Q: Here is the target, the DNA-binding transcriptional regulator BolA: MTVEQTIESRLVEGFSPLFLQVENESHMHSVPPNSETHFKVTLVSDGFEGVRKVARHQKVYAALAAELEGPVHALALHTYTPEEWQQRQESAPDSPDCLGGSKRESQS

And here is the starting nanobody: QLQLVESGGGLVQAGGSMRLSCAASGTIITHNVGWHRQAPGKQRELVAKIFGHHTDYDDSVKGRFTISRDNTKNTVYLQMNSLKVEDTAVYYCAAGKSYYGDWDYWGQGTQVTVSS

Folding the sequences together gives this model.
């Protein structure tokens, strides 16, 4: 399993998300090709209800402790409740799904 | 772009069992995946869906159908037990980005025919 796949599996298990996107951003840093050291995570979970942003991020860091002690150098976290996610999409003409997915053009 | 291919359909006697498979061209652990069906003359309806630990079933199939996945094979299954004639339909696999969202990718469908 890749590091990306491991992160995806741990976050699905730990947060039962309603939306999860894990993007390898290592290529934007001075690292060897095909590195898996820098990730952006967008995570929507009911488990964040009533939880302040700092505490949400602490929960994600705890769930990914092994990866952060190993190959992962940096995580950019975007955490939402389902209500926050819906509100973000309704208040923007180019919804977060469009901005998060379509504006980047598939870089795979 | 995620491609979905259904298999496992066919003819089965009422009371019998059948398992459908939906093979995906890429990872599905970050997708909502659902089985839909369309009987002749009826609208397509969601039968079951799965995203992570979340599952939901149409009331008409609860207790008889089970949706599951194998993330290493990028495959979602629909185990159909205690089949009834009214389960006869074309079954479609679909996938989307979120549990409550729309379906972005569809398979071509597999026919299930339940005879009395």
């Amino acid at each position: 399993m890749t590091v990306e796949q491991t992160i995806e599996s741990r976050l699905v298990e730990g947060f039962s998300p309603l939306f999860l996107q894990v993007e390898n951003e290592s290529h934007m840093h001075s690292v060897p090709p095909n590195s898996e050291t820098h990730f952006k995570v967008t995570l929507v979970s009911d488990g964040f209800e009533g939880v302040r942003k700092v505490a949400r991020h602490q929960k994600v860091y705890a769930a990914l402790a092994a990866e952060l002690e190993g190959p992962v150098h940096a995580l950019a976290l975007h955490t939402y409740t389902p209500e926050e996610w819906q509100q973000r999409q309704e208040s923007a003409p180019d919804s977060p799904d469009c901005l998060g997915g379509s504006k980047r053009e598939s870089q795979s | 772009q995620l491609q979905l291919v259904e298999s496992g359909g066919g003819l089965v006697q009422a009371g019998g069992s059948m398992r459908l498979s939906c093979a995906a061209s890429g990872t599905i652990i970050t997708h909502n995946v659902g089985w839909h069906r369309q009987a002749p003359g009826k609208q397509r309806e969601l039968v079951a869906k799965i995203f992570g630990h979340h599952t939901d079933y149409d009331d008409s199939v609860k207790g008889r159908f089970t949706i599951s996945r194998d993330n290493t094979k990028n495959t979602v299954y629909l185990q159909m037990n205690s089949l009834k004639v009214e389960d006869t339909a074309v079954y479609y696999c679909a996938a989307g980005k979120s549990y409550y969202g729309d379906w972005d990718y569809w398979g071509q469908g597999t026919q299930v025919t339940v005879s009395s």

How does it sit?

A: All structures and outcomes here come from computation, not experiment. Numbering runs sequentially along each chain. In the binder's CDR1, I29 lies against target helix residues S9 and V12, and T30 against E8. In CDR2, H53 and H54 hydrogen-bond to target S16. Binder F51, H54, Y99 and Y100 surround L18 on a target strand, with Y99 bonding to it backbone to backbone, while S98 in CDR3 meets target F19.

Q: Take G52→S with Y100→F. Binder G52 grazes target V12, and Y100 rests on L18. Better or worse?

A: Better; predicted binding improves, and this becomes the incumbent, the design the next mutant builds on. S52 meets target S16, while F100 keeps L18 and adds P82. Either added contact could be responsible.

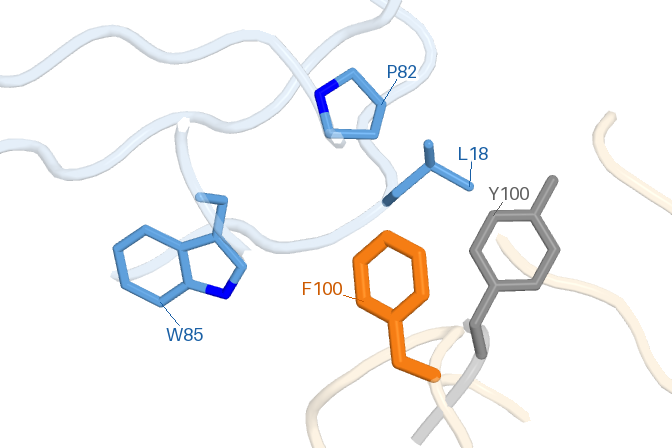
Y100→F near target L18, P82 and W85, with the old side chain gray, the new one orange and target residues blue. Here and below, any dashes link polar atoms that lie close in one sampled model; only those that persist from model to model count as bonds in the text.

Q: Does K97→R improve or spoil binding? The lysine only brushes target F19.

A: It is predicted to do neither, so K97 stays. Arginine hydrogen-bonds to the backbone of target L20, but ordering a long, solvated side chain may offset that gain.

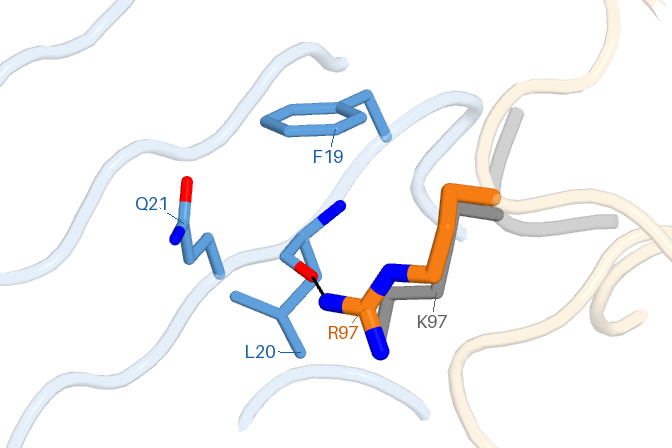
K97→R beside target F19, L20 and Q21.

Q: Does H54→Q with K97→W leave binding intact? H54 bonds to the target's S16 backbone and touches L18; K97 skims F19.

A: No, predicted binding is severely impaired, and no reliable pose emerges. Glutamine may not replace the histidine ring, or tryptophan may crowd the strand.

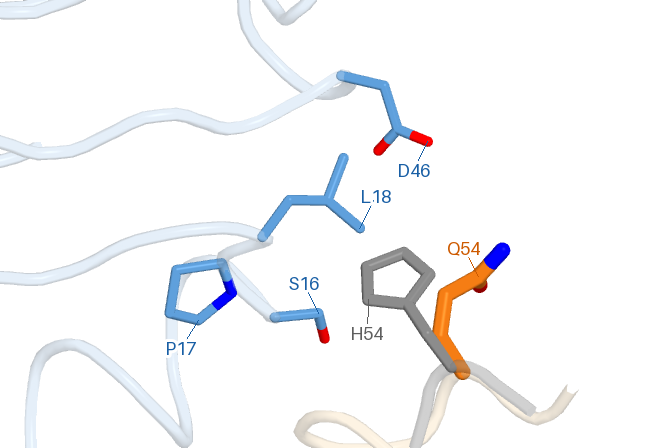
H54→Q overlaid on the earlier pose, near target S16, P17 and L18.

Q: Would you order T30→S with Y99→V? T30 touches target E8, and Y99 packs and pairs with L18.

A: No; computed binding drops sharply, with no dependable placement. Valine retains the backbone groups but may cover L18 poorly, though this pair alone cannot assign blame.

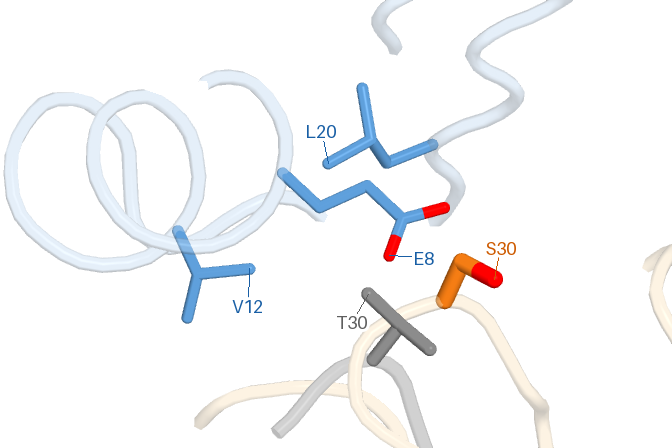
T30→S beside target E8, V12 and L20.

Q: Do S98→G and F100→M help or hurt? S98 lightly touches target L18 and F19, and F100 lies against L18 and P82.

A: They hurt badly in the prediction, leaving the pose uncertain. Glycine may loosen CDR3, and methionine lacks the ring's flat packing face.

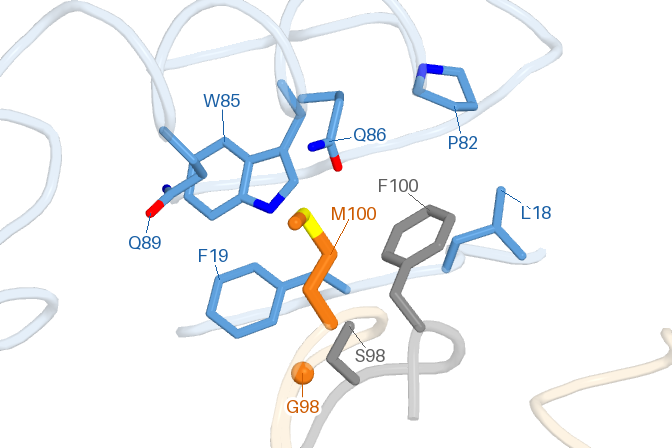
S98→G and F100→M overlaid on the earlier pose, near target L18, F19, P82 and W85.

Q: Does binding survive N32→A with Y99→F? N32 has no lasting target contact, and Y99 holds target L18.

A: Yes, it is predicted to improve, and both are kept. F99 holds L18 as tyrosine does, so the hydroxyl looks dispensable. A32 remains out of contact, but binder F51 gains target P17, K97 settles against F19, and F100 reaches Q86. Either substitution might subtly reseat the loops.

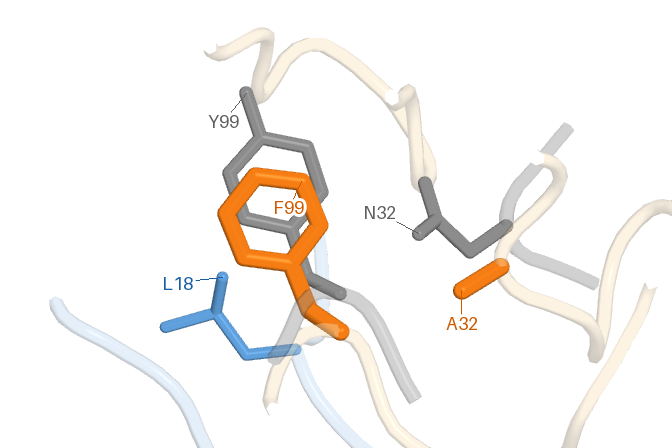
Y99→F and N32→A, with target L18.

Q: Is I29→W with F99→S better or worse? I29 sits against target S9 and V12, and F99 against L18.

A: Far worse by prediction, with no trustworthy pose. Tryptophan may be too bulky for the helix face, and serine offers leucine little nonpolar surface.

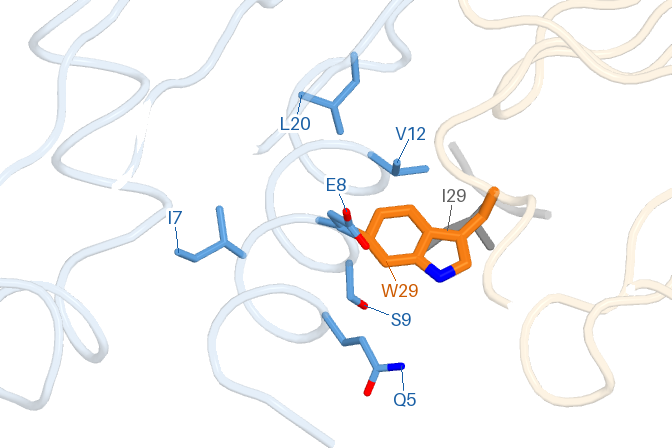
I29→W near target Q5, E8, S9 and V12.

Q: What do F51→Y and F99→N do to binding? F51 spans target P17, L18 and F19, and F99 pairs with L18.

A: They are expected to spoil it severely, and the binder cannot be placed reliably. Both add polar groups around L18, where burying them is probably costly.

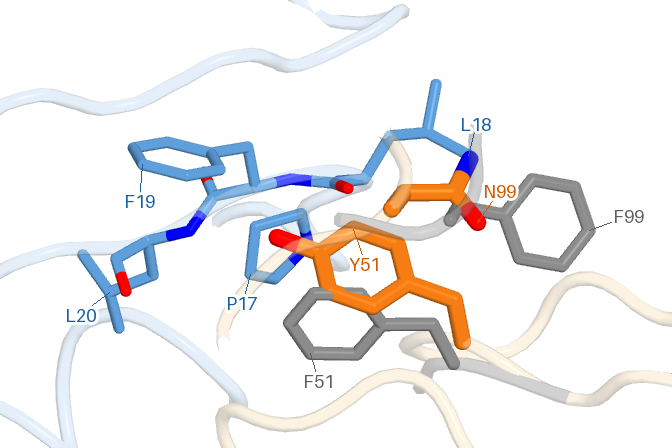
F51→Y and F99→N overlaid on the earlier pose, along target P17 to L20.

Q: Is S52→N with F100→E tolerated? S52 now hydrogen-bonds to target S16, and F100 touches L18, W85 and Q86.

A: No, modelled binding falls steeply. The binder adopts another pose, where neither new residue keeps a target contact. A carboxylate likely suits the leucine and tryptophan patch poorly, though asparagine may contribute.

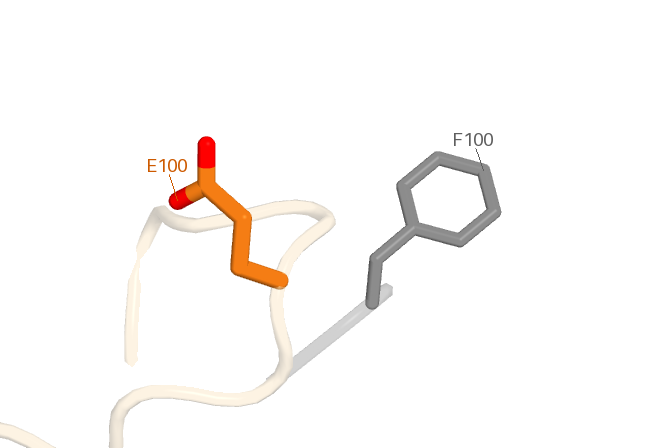
F100→E, with the old binder overlaid on the new pose.

Q: How about ordering H54→V, F99→W and F100→T together? All three original residues touch target L18; H54 also bonds to S16, and F100 reaches W85 and Q86.

A: Predicted binding is much worse, with no settled pose. Reshaping three neighbours of L18 plausibly disrupts the fit around it.

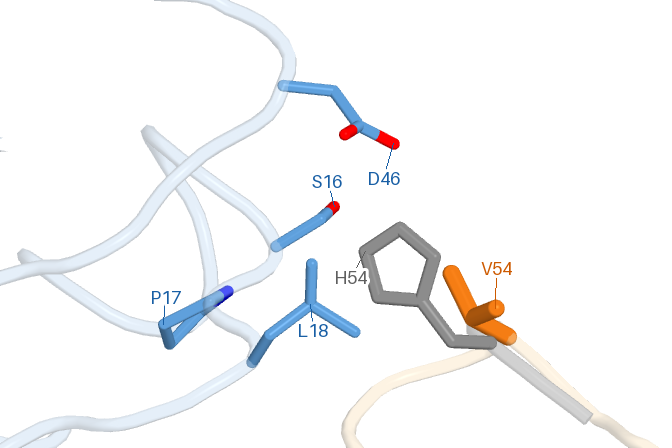
H54→V overlaid on the earlier pose, near target S16, P17 and L18.

Q: Does H54→T alone, changing that partner of target S16 and L18, improve or spoil things?

A: It spoils predicted binding. Threonine still touches L18 but loses the bond to the S16 backbone, and binder F100 loses target W85 and Q86. Histidine's reach seems to help position the wider interface.

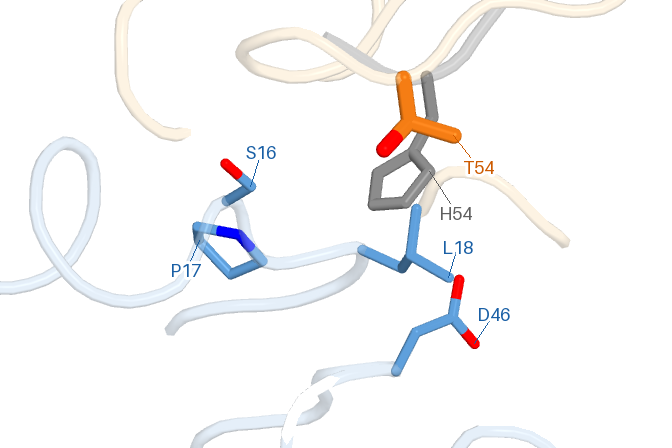
H54→T beside target S16, P17, L18 and D46.

Q: Does binding withstand H54→W, S98→G and F100→Y? H54 holds target S16 and L18, S98 skims L18 and F19, and F100 meets L18, W85 and Q86.

A: No, it is predicted to suffer greatly, and the pose is unresolved. The starting design docks with Y100, so bulk at 54 or flexibility at 98 seems the likelier cause.

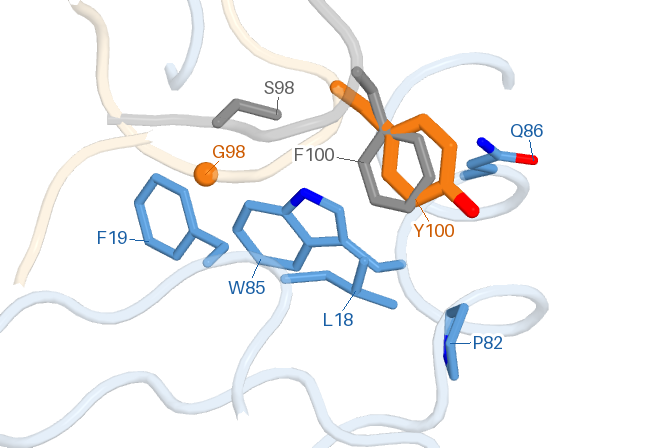
F100→Y and S98→G overlaid on the earlier pose, near target L18, F19, P82 and W85.

Q: Is T30→S better or worse by itself? The threonine leans on target E8.

A: Better; computed binding improves, and serine is carried forward. It keeps the E8 contact and adds a hydrogen bond. Binder K97 gains backbone pairing with target L20 and contact with Q21, although I29 loses S9 and F100 loses Q86. A smaller residue may let the binder settle along the strand. This also points to Y99→V as the problem in the earlier pair, though the background differs.

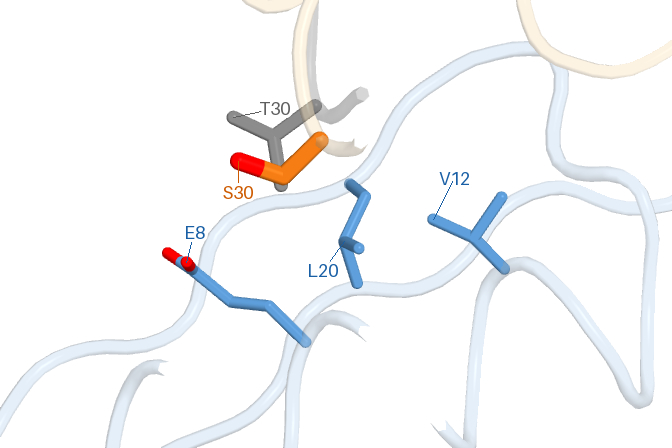
T30→S near target E8, V12 and L20.

Q: Do I29→M and F51→N help or harm? I29 touches target V12, and F51 covers P17 through F19.

A: They do major harm to predicted binding, leaving no credible pose. Short, polar asparagine probably cannot cover that nonpolar stretch, but methionine's share is unknown.

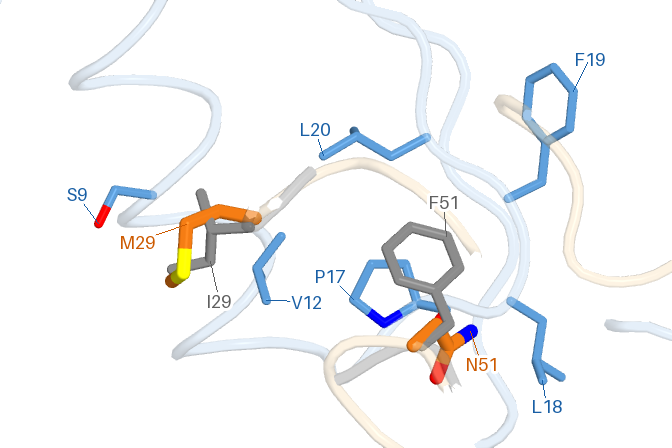
F51→N and I29→M overlaid on the earlier pose, near target V12, P17, L18 and F19.

Q: Do S30→A, H53→T and T55→I leave binding intact? S30 bonds to target E8, H53 now just brushes S16, and T55 makes no regular contact.

A: Yes, and they improve it in the prediction, giving a new incumbent. A30 touches E8 without the hydrogen bond, so small size may matter more there. T53 still only brushes S16, I55 stays out of contact, and binder I29 regains target S9. These contacts do not clearly explain the gain.

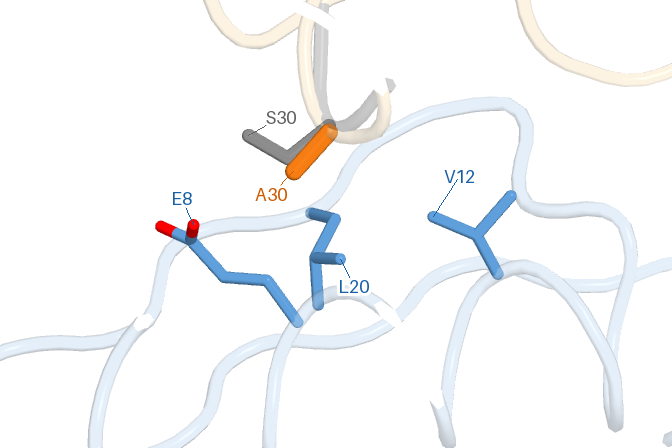
S30→A beside target E8, V12 and L20.

Q: Is F51→M with S52→T worth ordering? F51 covers target P17, L18 and F19, and S52 touches S16.

A: Expected binding is about the same, so the incumbent stays. M51 covers the same three residues, suggesting that nonpolar bulk can serve without a ring. T52 touches target V12, S16 and P17 and bonds to the backbones of the latter two, while binder I29 loses V12. Gains and losses may cancel.

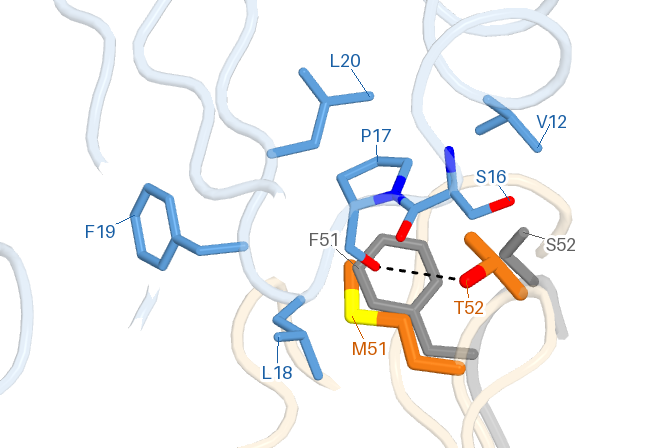
F51→M and S52→T near target V12 and S16 to L20.

Q: Do I29→R and K97→R improve or spoil binding? I29 meets target S9 and V12; K97 touches F19 and Q21 and pairs with L20.

A: Seemingly neither, by prediction, and they are not kept. R97 preserves lysine's contacts, as suits a backbone bond and a similarly long side chain. R29 keeps only S9, and binder T27 loses a contact with target Q5, so this edge appears fairly forgiving.

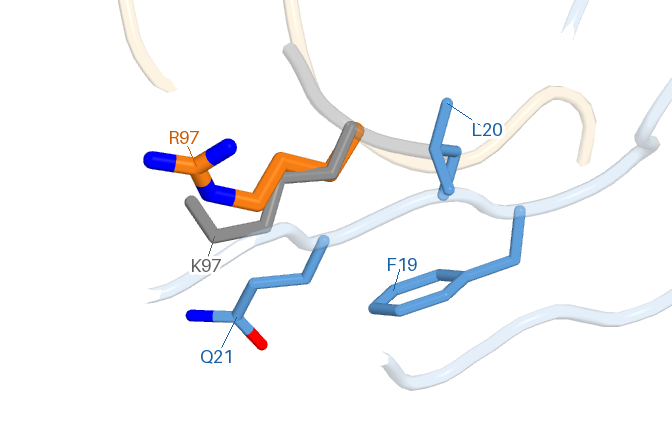
K97→R near target F19, L20 and Q21.

Q: Does binding hold with I29→E, S98→T and F100→D? I29 touches target S9 and V12, S98 touches F19, and F100 touches L18 and W85.

A: No, modelled binding drops greatly and the pose shifts. E29 keeps both contacts and hydrogen-bonds to S9, and T98 keeps F19. But D100 has no stable contact, and binder K97 loses its pairing with target L20. As with glutamate, an acid at 100 is the likeliest cause, though neither is tested alone.

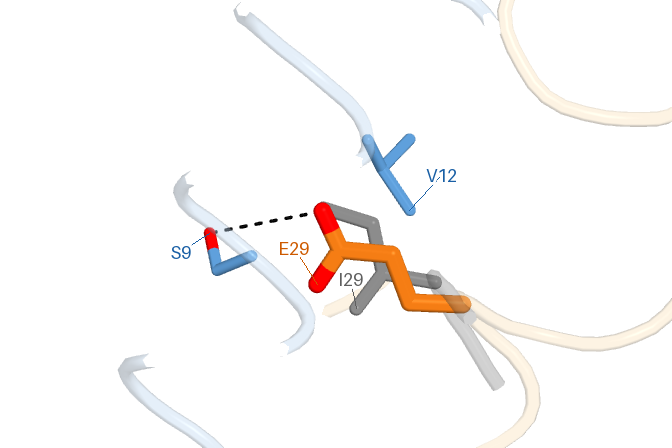
I29→E beside target S9 and V12.

Q: Which design comes out best?

A: The incumbent carrying T30→A, N32→A, G52→S, H53→T, T55→I, Y99→F and Y100→F. It is predicted to bind far better than the start, with a confidently modelled interface: QLQLVESGGGLVQAGGSMRLSCAASGTIIAHAVGWHRQAPGKQRELVAKIFSTHIDYDDSVKGRFTISRDNTKNTVYLQMNSLKVEDTAVYYCAAGKSFFGDWDYWGQGTQVTVSS

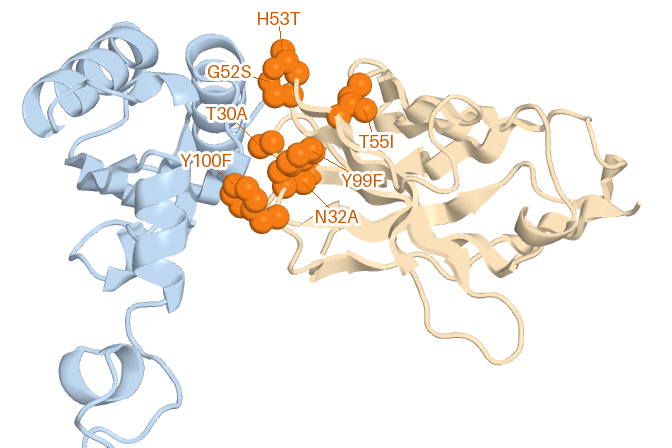
The final complex, with the target pale blue, the binder pale orange and side chains that differ from the start as orange spheres.

Q: What does this target want from a binder?

A: The predictions favor nonpolar cover around target L18: phenylalanine at binder 99 and 100, and phenylalanine or possibly methionine at 51. They favor hydrogen bonds to the target's backbone, from binder H54 to S16 and from the main chain at 99 and 97 to L18 and L20. On the binder, lysine or arginine suits 97, serine or alanine 30, serine or perhaps threonine 52, serine 98, and isoleucine 29, with some latitude. They disfavor trading H54 for threonine. Judging only from combined substitutions, they also argue against acids at 100, small or polar residues at 99, added polarity at 51 and glycine at 98.